Minibinder variants against an HD domain-containing protein

The target is an HD domain-containing protein, with this sequence: MGYDSTNDTNEHRKQVNKLLCDVRLDLRKRGVYHDLSKLGEPEKEIFDIVTPKLKALTYGSEEYRESLKEMGKALEHHYMKNRHHPEHFKNGIDDMSLLDVVEMLADWKAATLRHADGDIIKSLDINRKRFGISNQFYKILLNTINALGWR

Starting minibinder: ESHEAKSYIRVVEEDKQLSEDDKKKLIQFIRDYEDKGLDVNTPKMFDEFMKYAEKLLKTSPAGYSKKETQEILFSLNANMMLTFIENFLNS

Backbone model:
Amino acid sequence: MGYDSTNDTNEHRKQVNKLLCDVRLDLRKRGVYHDLSKLGEPEKEIFDIVTPKLKALTYGSEEYRESLKEMGKALEHHYMKNRHHPEHFKNGIDDMSLLDVVEMLADWKAATLRHADGDIIKSLDINRKRFGISNQFYKILLNTINALGWR
Amino acid sequence: ESHEAKSYIRVVEEDKQLSEDDKKKLIQFIRDYEDKGLDVNTPKMFDEFMKYAEKLLKTSPAGYSKKETQEILFSLNANMMLTFIENFLNS
């Protein structure tokens, strides 16, 4: 009875599929937990307090400066809790996993869907400047956008 | 320019007291800030913008009164901060 490579090939294919299922499960989890920090404290409390005060604020007042501080705290907390922002990491994008990056890209695309003139390529180009994205990584992101049909 | 930058530019464009030349300068500040790779959607940008706006209004050829300067700064401050909150909550 001769050797049959079909079984070896199919066992390899099965193993690759199992590993890809790990990625799918992680992405599903990320969809469930995305931006939940905005619904909790201190982020929600800060905006619930600051928004009604804005009608009375005078530029240069102590209340104006306090409101800027509080908004800064909300932003810092948001970055601390959310790995899909490069600001979460000490070394920015270099510390992100590819899974973190996919969630970031989905976040950029979702923001563009709110507006008739939304453009994920503009978002990519602006964020390239913000985060110092290399030519190689920029091309990978652009290819991902294209493969998903997100243009 | 980003949607966020456009939203801040619209606040300037819709102001009823600014001269057209002063609107152009304030809009250019926002564009320059983003073109440098800085995040327009931060309290730091707002603080720098408002300091620039105050200086601009005090030296403007449009000759704003003290009352007009205070009214413009109040309106810009309130509308810019509300715009930031909307952008943050929706991003």

All structures and effects on binding described here come from computation, not from experiment.

The first variant takes the starting design as its template and carries F74N, in binder helix 4, where Phe74 lies against target Lys55, Ala56 and Leu57. The mutation is computed to be strongly favorable, and this variant becomes the template. Asn74 meets target Thr58 and hydrogen-bonds to the backbone of Tyr59, as binder Gln70 now does too. This target loop probably suits a small polar partner for its backbone better than a bulky ring.

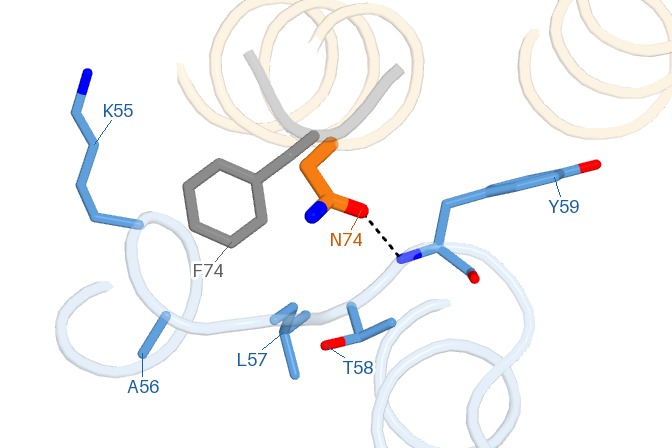
F74N beside target Lys55 through Tyr59, with the old side chain in gray, the new one in orange and target residues in blue. Only one of the repeated predictions is pictured each time, with dashes for its possible hydrogen bonds; only those that persist from model to model count as bonds in the text.

L82K replaces a helix 4 leucine that rests on target Leu54 and Lys55. The prediction hardly moves, and the template keeps leucine. Lys82 only grazes Leu54, while binder Met81 picks up target Leu57, which may offset the lost packing.

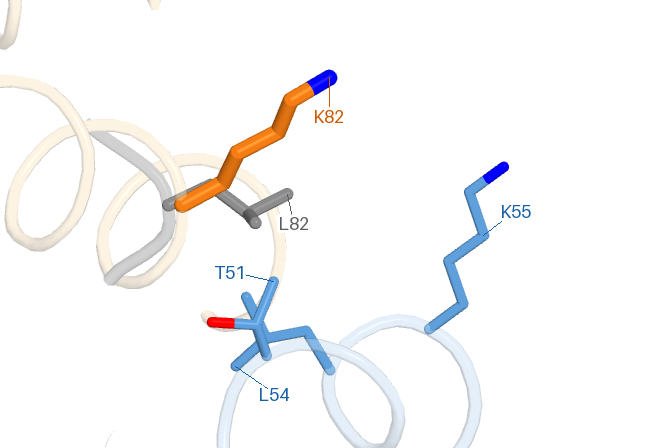
L82K with target Thr51, Leu54 and Lys55.

F88L changes a ring near the end of helix 4 that sits among target Lys38, Phe47, Leu75 and His78. This variant comes out far behind in the prediction and is dropped. Leu88 keeps the hydrogen bond from its backbone to Lys38 but packs only against Phe47, and binder Phe84 loses its own contact with that residue. Leucine is probably too small to span the site that the aromatic ring fills.

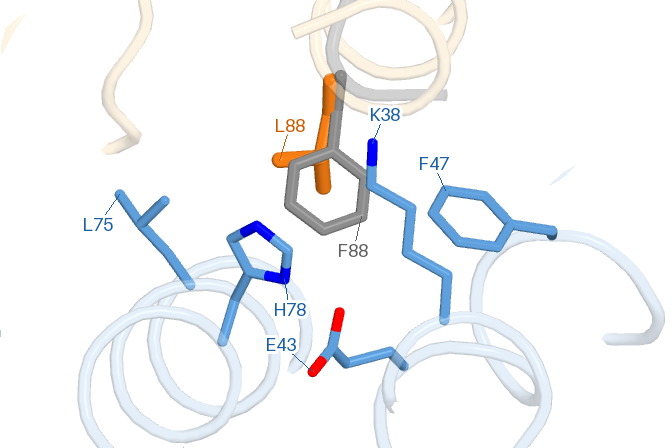
F88L among target Lys38, Glu43, Phe47, Leu75 and His78.

In helix 3, F46I alters a residue that leans on target Leu68. The variant is more likely to bind, by the model, and takes over as the template. Ile46 still contacts Leu68, and elsewhere binder His3 gains a hydrogen bond to target His115. A more compact hydrophobic side chain may fit better here, though the contacts do not settle the reason.

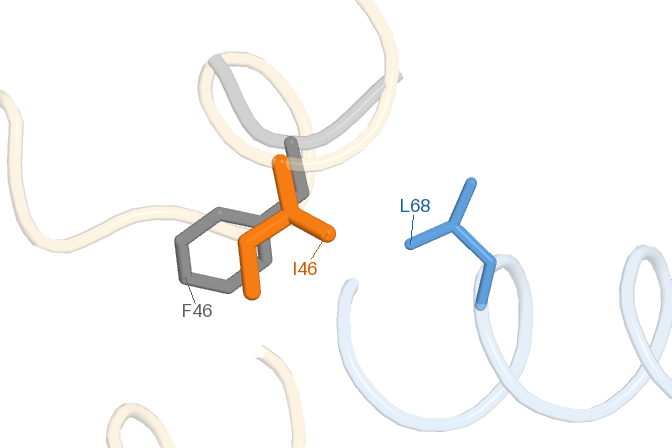
F46I next to target Leu68.

G37Q adds a side chain at a binder loop glycine that only brushes target Lys129 and Arg130. It is expected to hurt considerably, so glycine stays. Gln37 reaches Lys129, but binder Glu34 comes away from target Ile126. The loop may need the backbone freedom or small size of glycine to hold the end of helix 2 against the target.

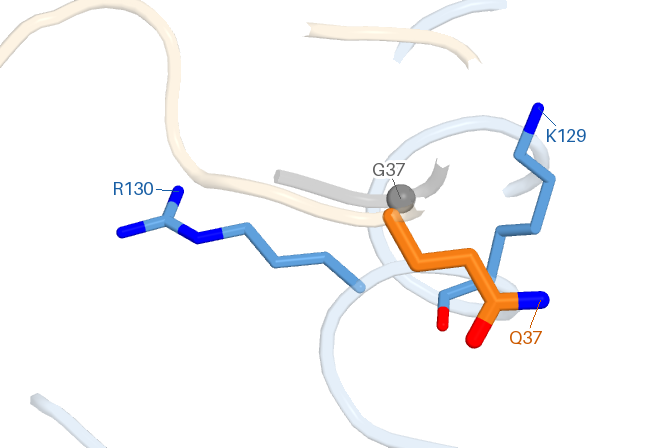
G37Q with target Lys129 and Arg130.

At the binder's C terminus, S91L replaces a serine whose backbone hydrogen-bonds to target Lys38. The mutation is computed to be unfavorable and is not kept. Leu91 loses that bond and finds no lasting contact, which suggests that a larger, greasy side chain unsettles the way the chain end meets the lysine.

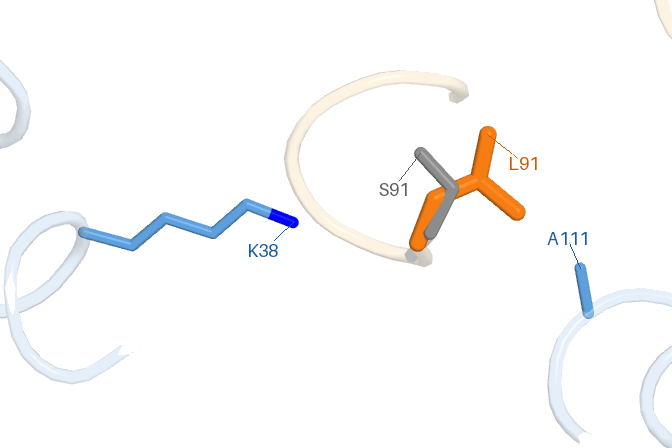
S91L near target Lys38 and Ala111.

N90Q lengthens a helix 4 amide that lies against target Arg114. By the model, binding is about as likely as before, and the template is unchanged. Gln90 stays against Arg114 and hydrogen-bonds to it through its own backbone. Either amide appears to serve beside this arginine.

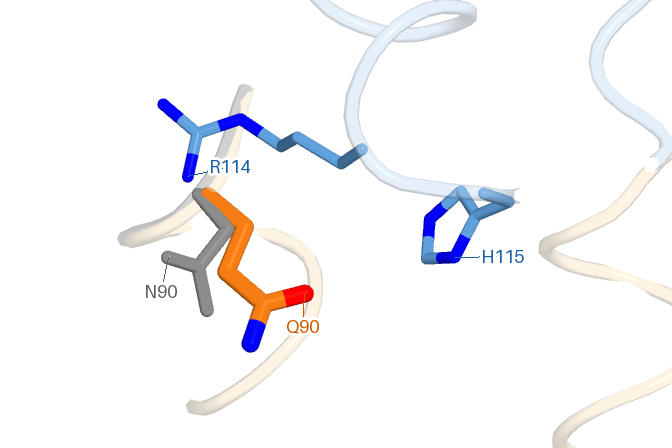
N90Q with target Arg114 and His115.

D47V puts valine in place of a helix 3 aspartate that touches target Leu68. The variant falls behind in the prediction and is set aside. Val47 also touches Leu68, but binder Pro43 loses target Gly72. Valine branches close to the backbone, and that shape may shift the start of the helix without adding useful packing.

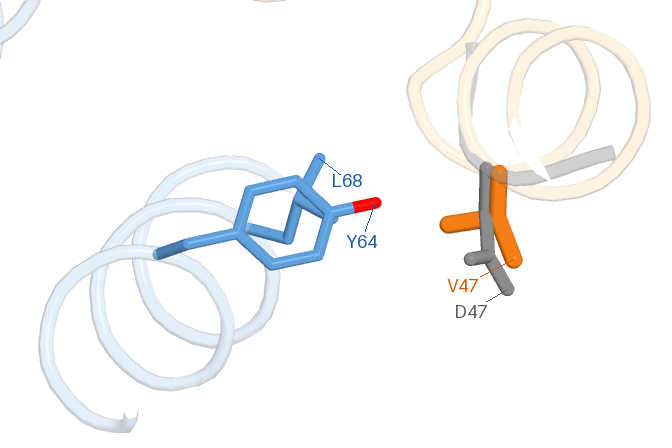
D47V beside target Tyr64 and Leu68.

In the loop before helix 3, T42I replaces a threonine seated against target Leu75. This variant is less likely to bind, by the model, and threonine is retained. Ile42 scarcely reaches Leu75, which binder Pro43 now contacts. Binder Asp39 also loses its packing and salt bridge with target Arg130, and binder Glu34 leaves target Ile126. The larger side chain seems to displace the surrounding loop.

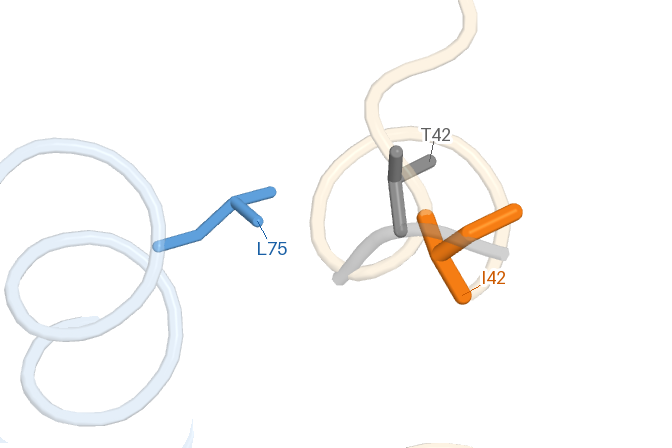
T42I and target Leu75.

D39T removes a charge from the same loop, where Asp39 forms a salt bridge with target Arg130 but also sits near the like charge of target Glu87. The effect is computed to be neutral, and aspartate remains. Thr39 lies against Arg130 and hydrogen-bonds to it. That bond and relief from repulsion may together make up for the missing salt bridge.

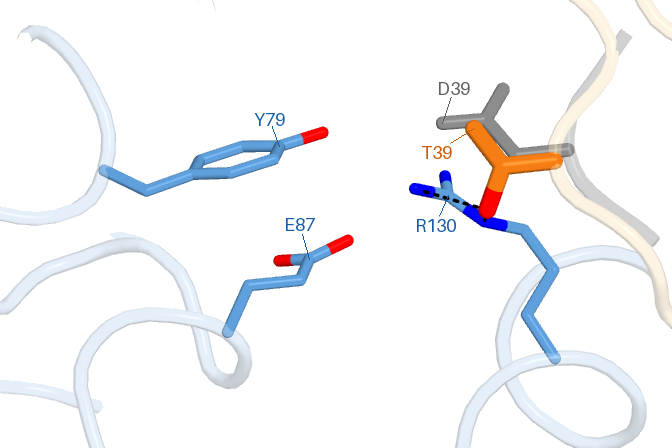
D39T with target Tyr79, Glu87 and Arg130.

A78D introduces an acid in helix 4, where alanine makes only glancing contact with target Leu54 and Lys55. The mutation is computed to be strongly unfavorable and is left out. Asp78 presses against Leu54 without forming a salt bridge to Lys55. The likely cost is stripping water from a charged group beside a hydrophobic side chain, and aspartate also supports a helix less well than alanine.

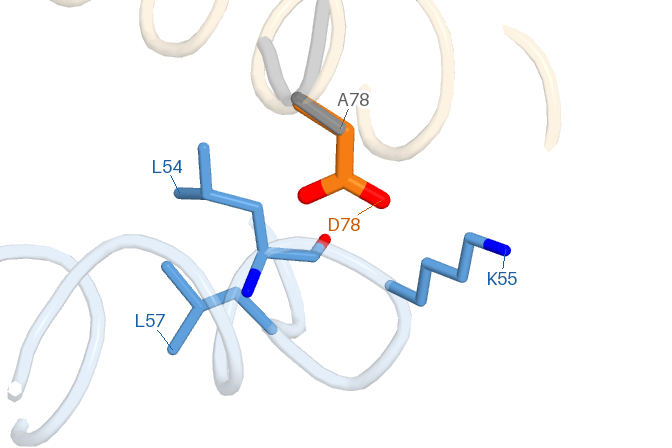
A78D near target Leu54, Lys55 and Leu57.

K51M exchanges a helix 3 lysine that just skims target Tyr59. Variant and template come out level in the prediction, so lysine stays. Met51 engages Tyr59 no more closely, and the position is probably too peripheral for this change to matter.

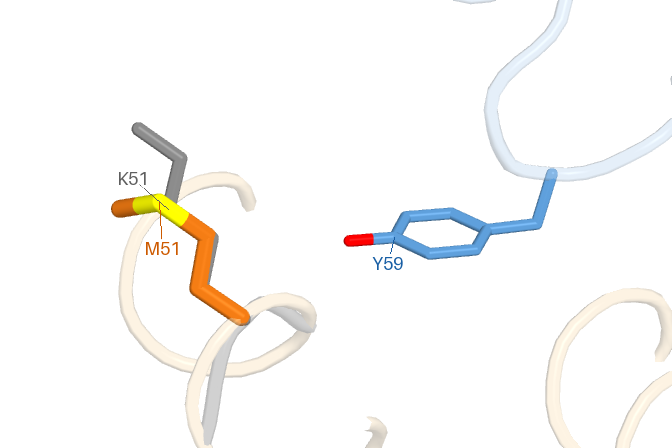
K51M beside target Tyr59.

At the start of helix 3, P43M replaces a proline that nestles against target Leu68, Met71 and Gly72. The variant is far less likely to bind, by the model, and is discarded. It cannot be placed reliably on the target, so its contacts are unknown. Target Gly72 allows a close approach that plausibly leaves no room for methionine, and proline may also help fix where the helix begins.

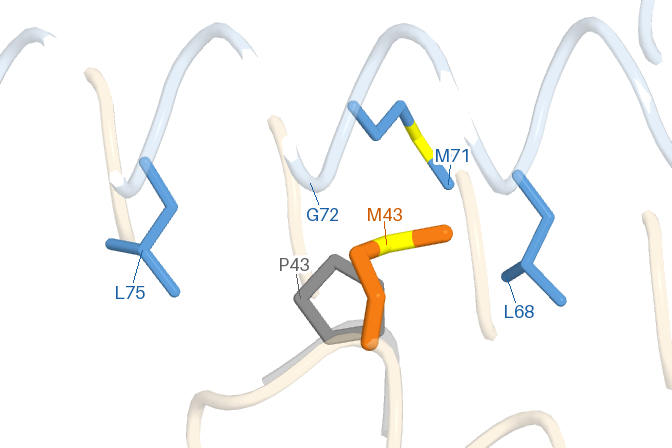
P43M, laid onto the template's pose, with target Leu68, Met71, Gly72 and Leu75.

E34R reverses the charge of a helix 2 glutamate that rests on target Ile126. The prediction puts this variant far behind, and glutamate is kept. Arg34 loses Ile126 and only grazes target Lys129. With target Lys122, Lys129 and Arg130 along this stretch, charge repulsion probably adds to the cost of the lost packing.

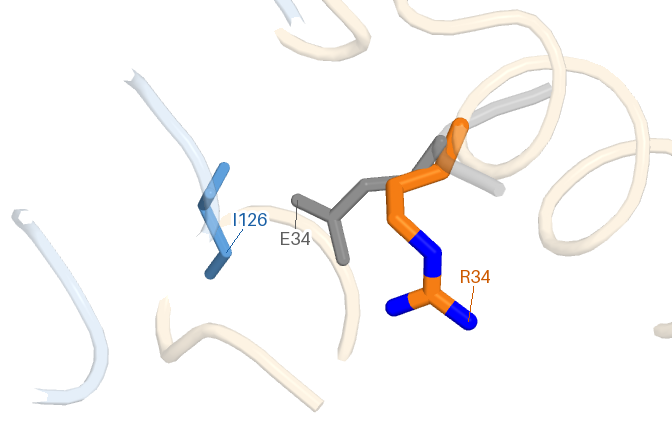
E34R with target Ile126.

D47Y returns to the helix 3 aspartate that touches target Leu68, this time with an aromatic ring. It is expected neither to help nor to hurt, and is not adopted. Tyr47 keeps the Leu68 contact, with nothing lost elsewhere. The negative charge therefore looks dispensable, and the earlier valine result more likely reflects side-chain shape.

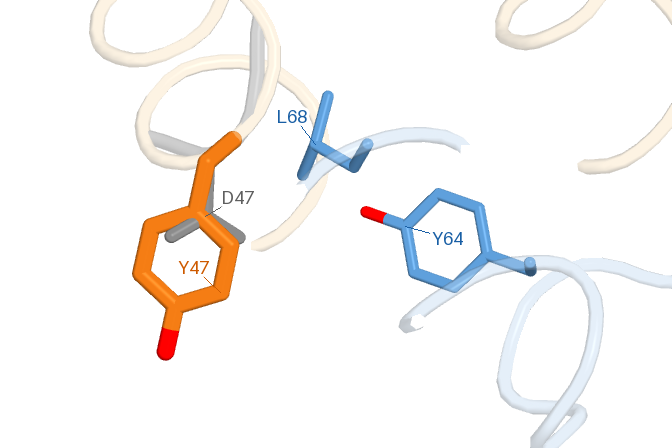
D47Y beside target Tyr64 and Leu68.

N77A trims a helix 4 asparagine that lies against target Tyr64. The variant comes out ahead in the prediction and becomes the template. Ala77 contacts target Tyr59 as well as Tyr64. A methyl group probably fits these aromatic rings better than a polar amide, and alanine's preference for helices may contribute.

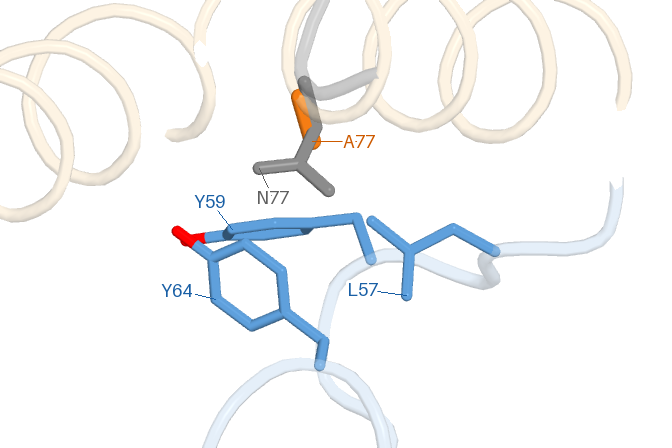
N77A with target Leu57, Tyr59 and Tyr64.

In helix 1, H3R replaces a histidine that touches and hydrogen-bonds to target His115. Predicted binding is essentially unchanged, and histidine stays. Arg3 preserves those interactions and adds a salt bridge to target Asp117, while binder Ser2 reaches target Ile126. The added contacts bring no computed gain, perhaps because water competes well for such a charge pair.

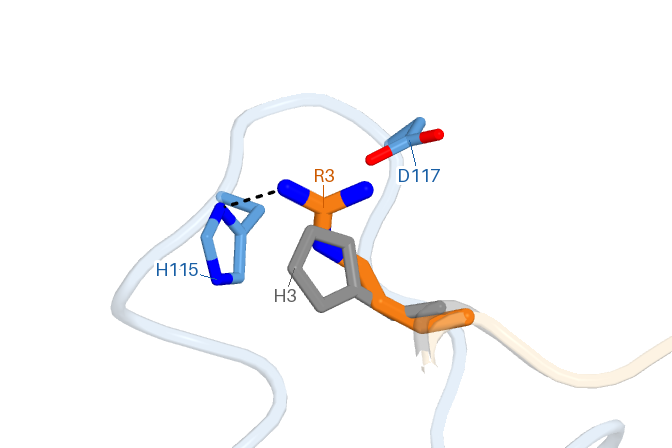
H3R near target His115 and Asp117.

K6I removes a helix 1 lysine that pairs with target Asp117 while lying close to the positive charge of target Lys122. The mutation is computed to make little difference and is not carried forward. Ile6 has no persistent contact with the target, so the lost attraction and the lost repulsion may roughly cancel.

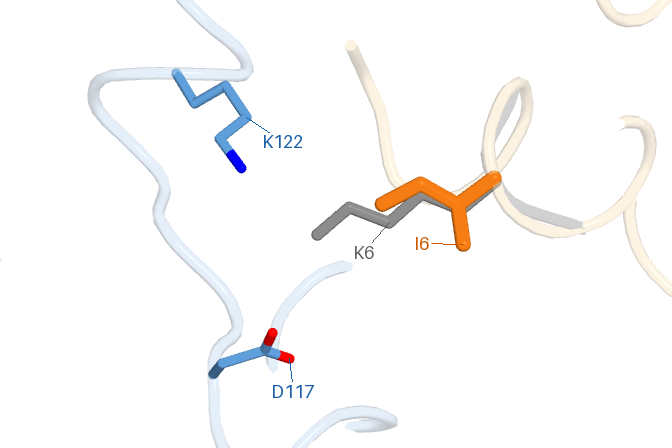
K6I with target Asp117 and Lys122.

The best design of the series combines F74N, F46I and N77A. It comes out far ahead of the starting design in the prediction, and its interface is modelled with confidence.

Final sequence: ESHEAKSYIRVVEEDKQLSEDDKKKLIQFIRDYEDKGLDVNTPKMIDEFMKYAEKLLKTSPAGYSKKETQEILNSLAANMMLTFIENFLNS

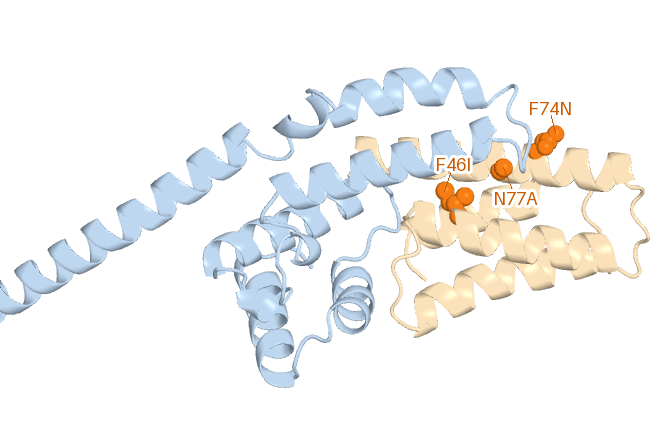
The whole final complex, with the target in pale blue, the binder in pale orange and the side chains changed by F46I, F74N and N77A as orange spheres.

For this target, the predictions favor a binder that lays helices 3 and 4 across a largely hydrophobic surface. Binder Met81, Phe84 and Ile85, which were not varied, together cover target residues including Phe47, Leu54, Met71 and Leu75. Around them, the model prefers a large aromatic ring at binder position 88, a compact proline at 43 against target Met71 and Gly72, and isoleucine over phenylalanine at 46. Alanine is preferred at 77, against target Tyr59 and Tyr64, and at 78, beside target Leu54. The target loop at Thr58 and Tyr59 calls for a polar partner, and the largest predicted gain comes with asparagine at binder position 74, which bonds to that loop's backbone.

Around this core, the predictions favor keeping binder Glu34, Gly37 and Thr42, which appear to position helix 2 and the following loop along target Ile126, Arg130 and Leu75, and keeping binder Ser91 next to target Lys38. Binder positions 3, 6, 39, 51, 82 and 90 each tolerate the one substitution tried, and 47 accepts tyrosine but not valine. The changes most worth avoiding, by the model, are a negative charge at 78, a positive charge at 34, long side chains at 37 or 43, and loss of the ring at 88.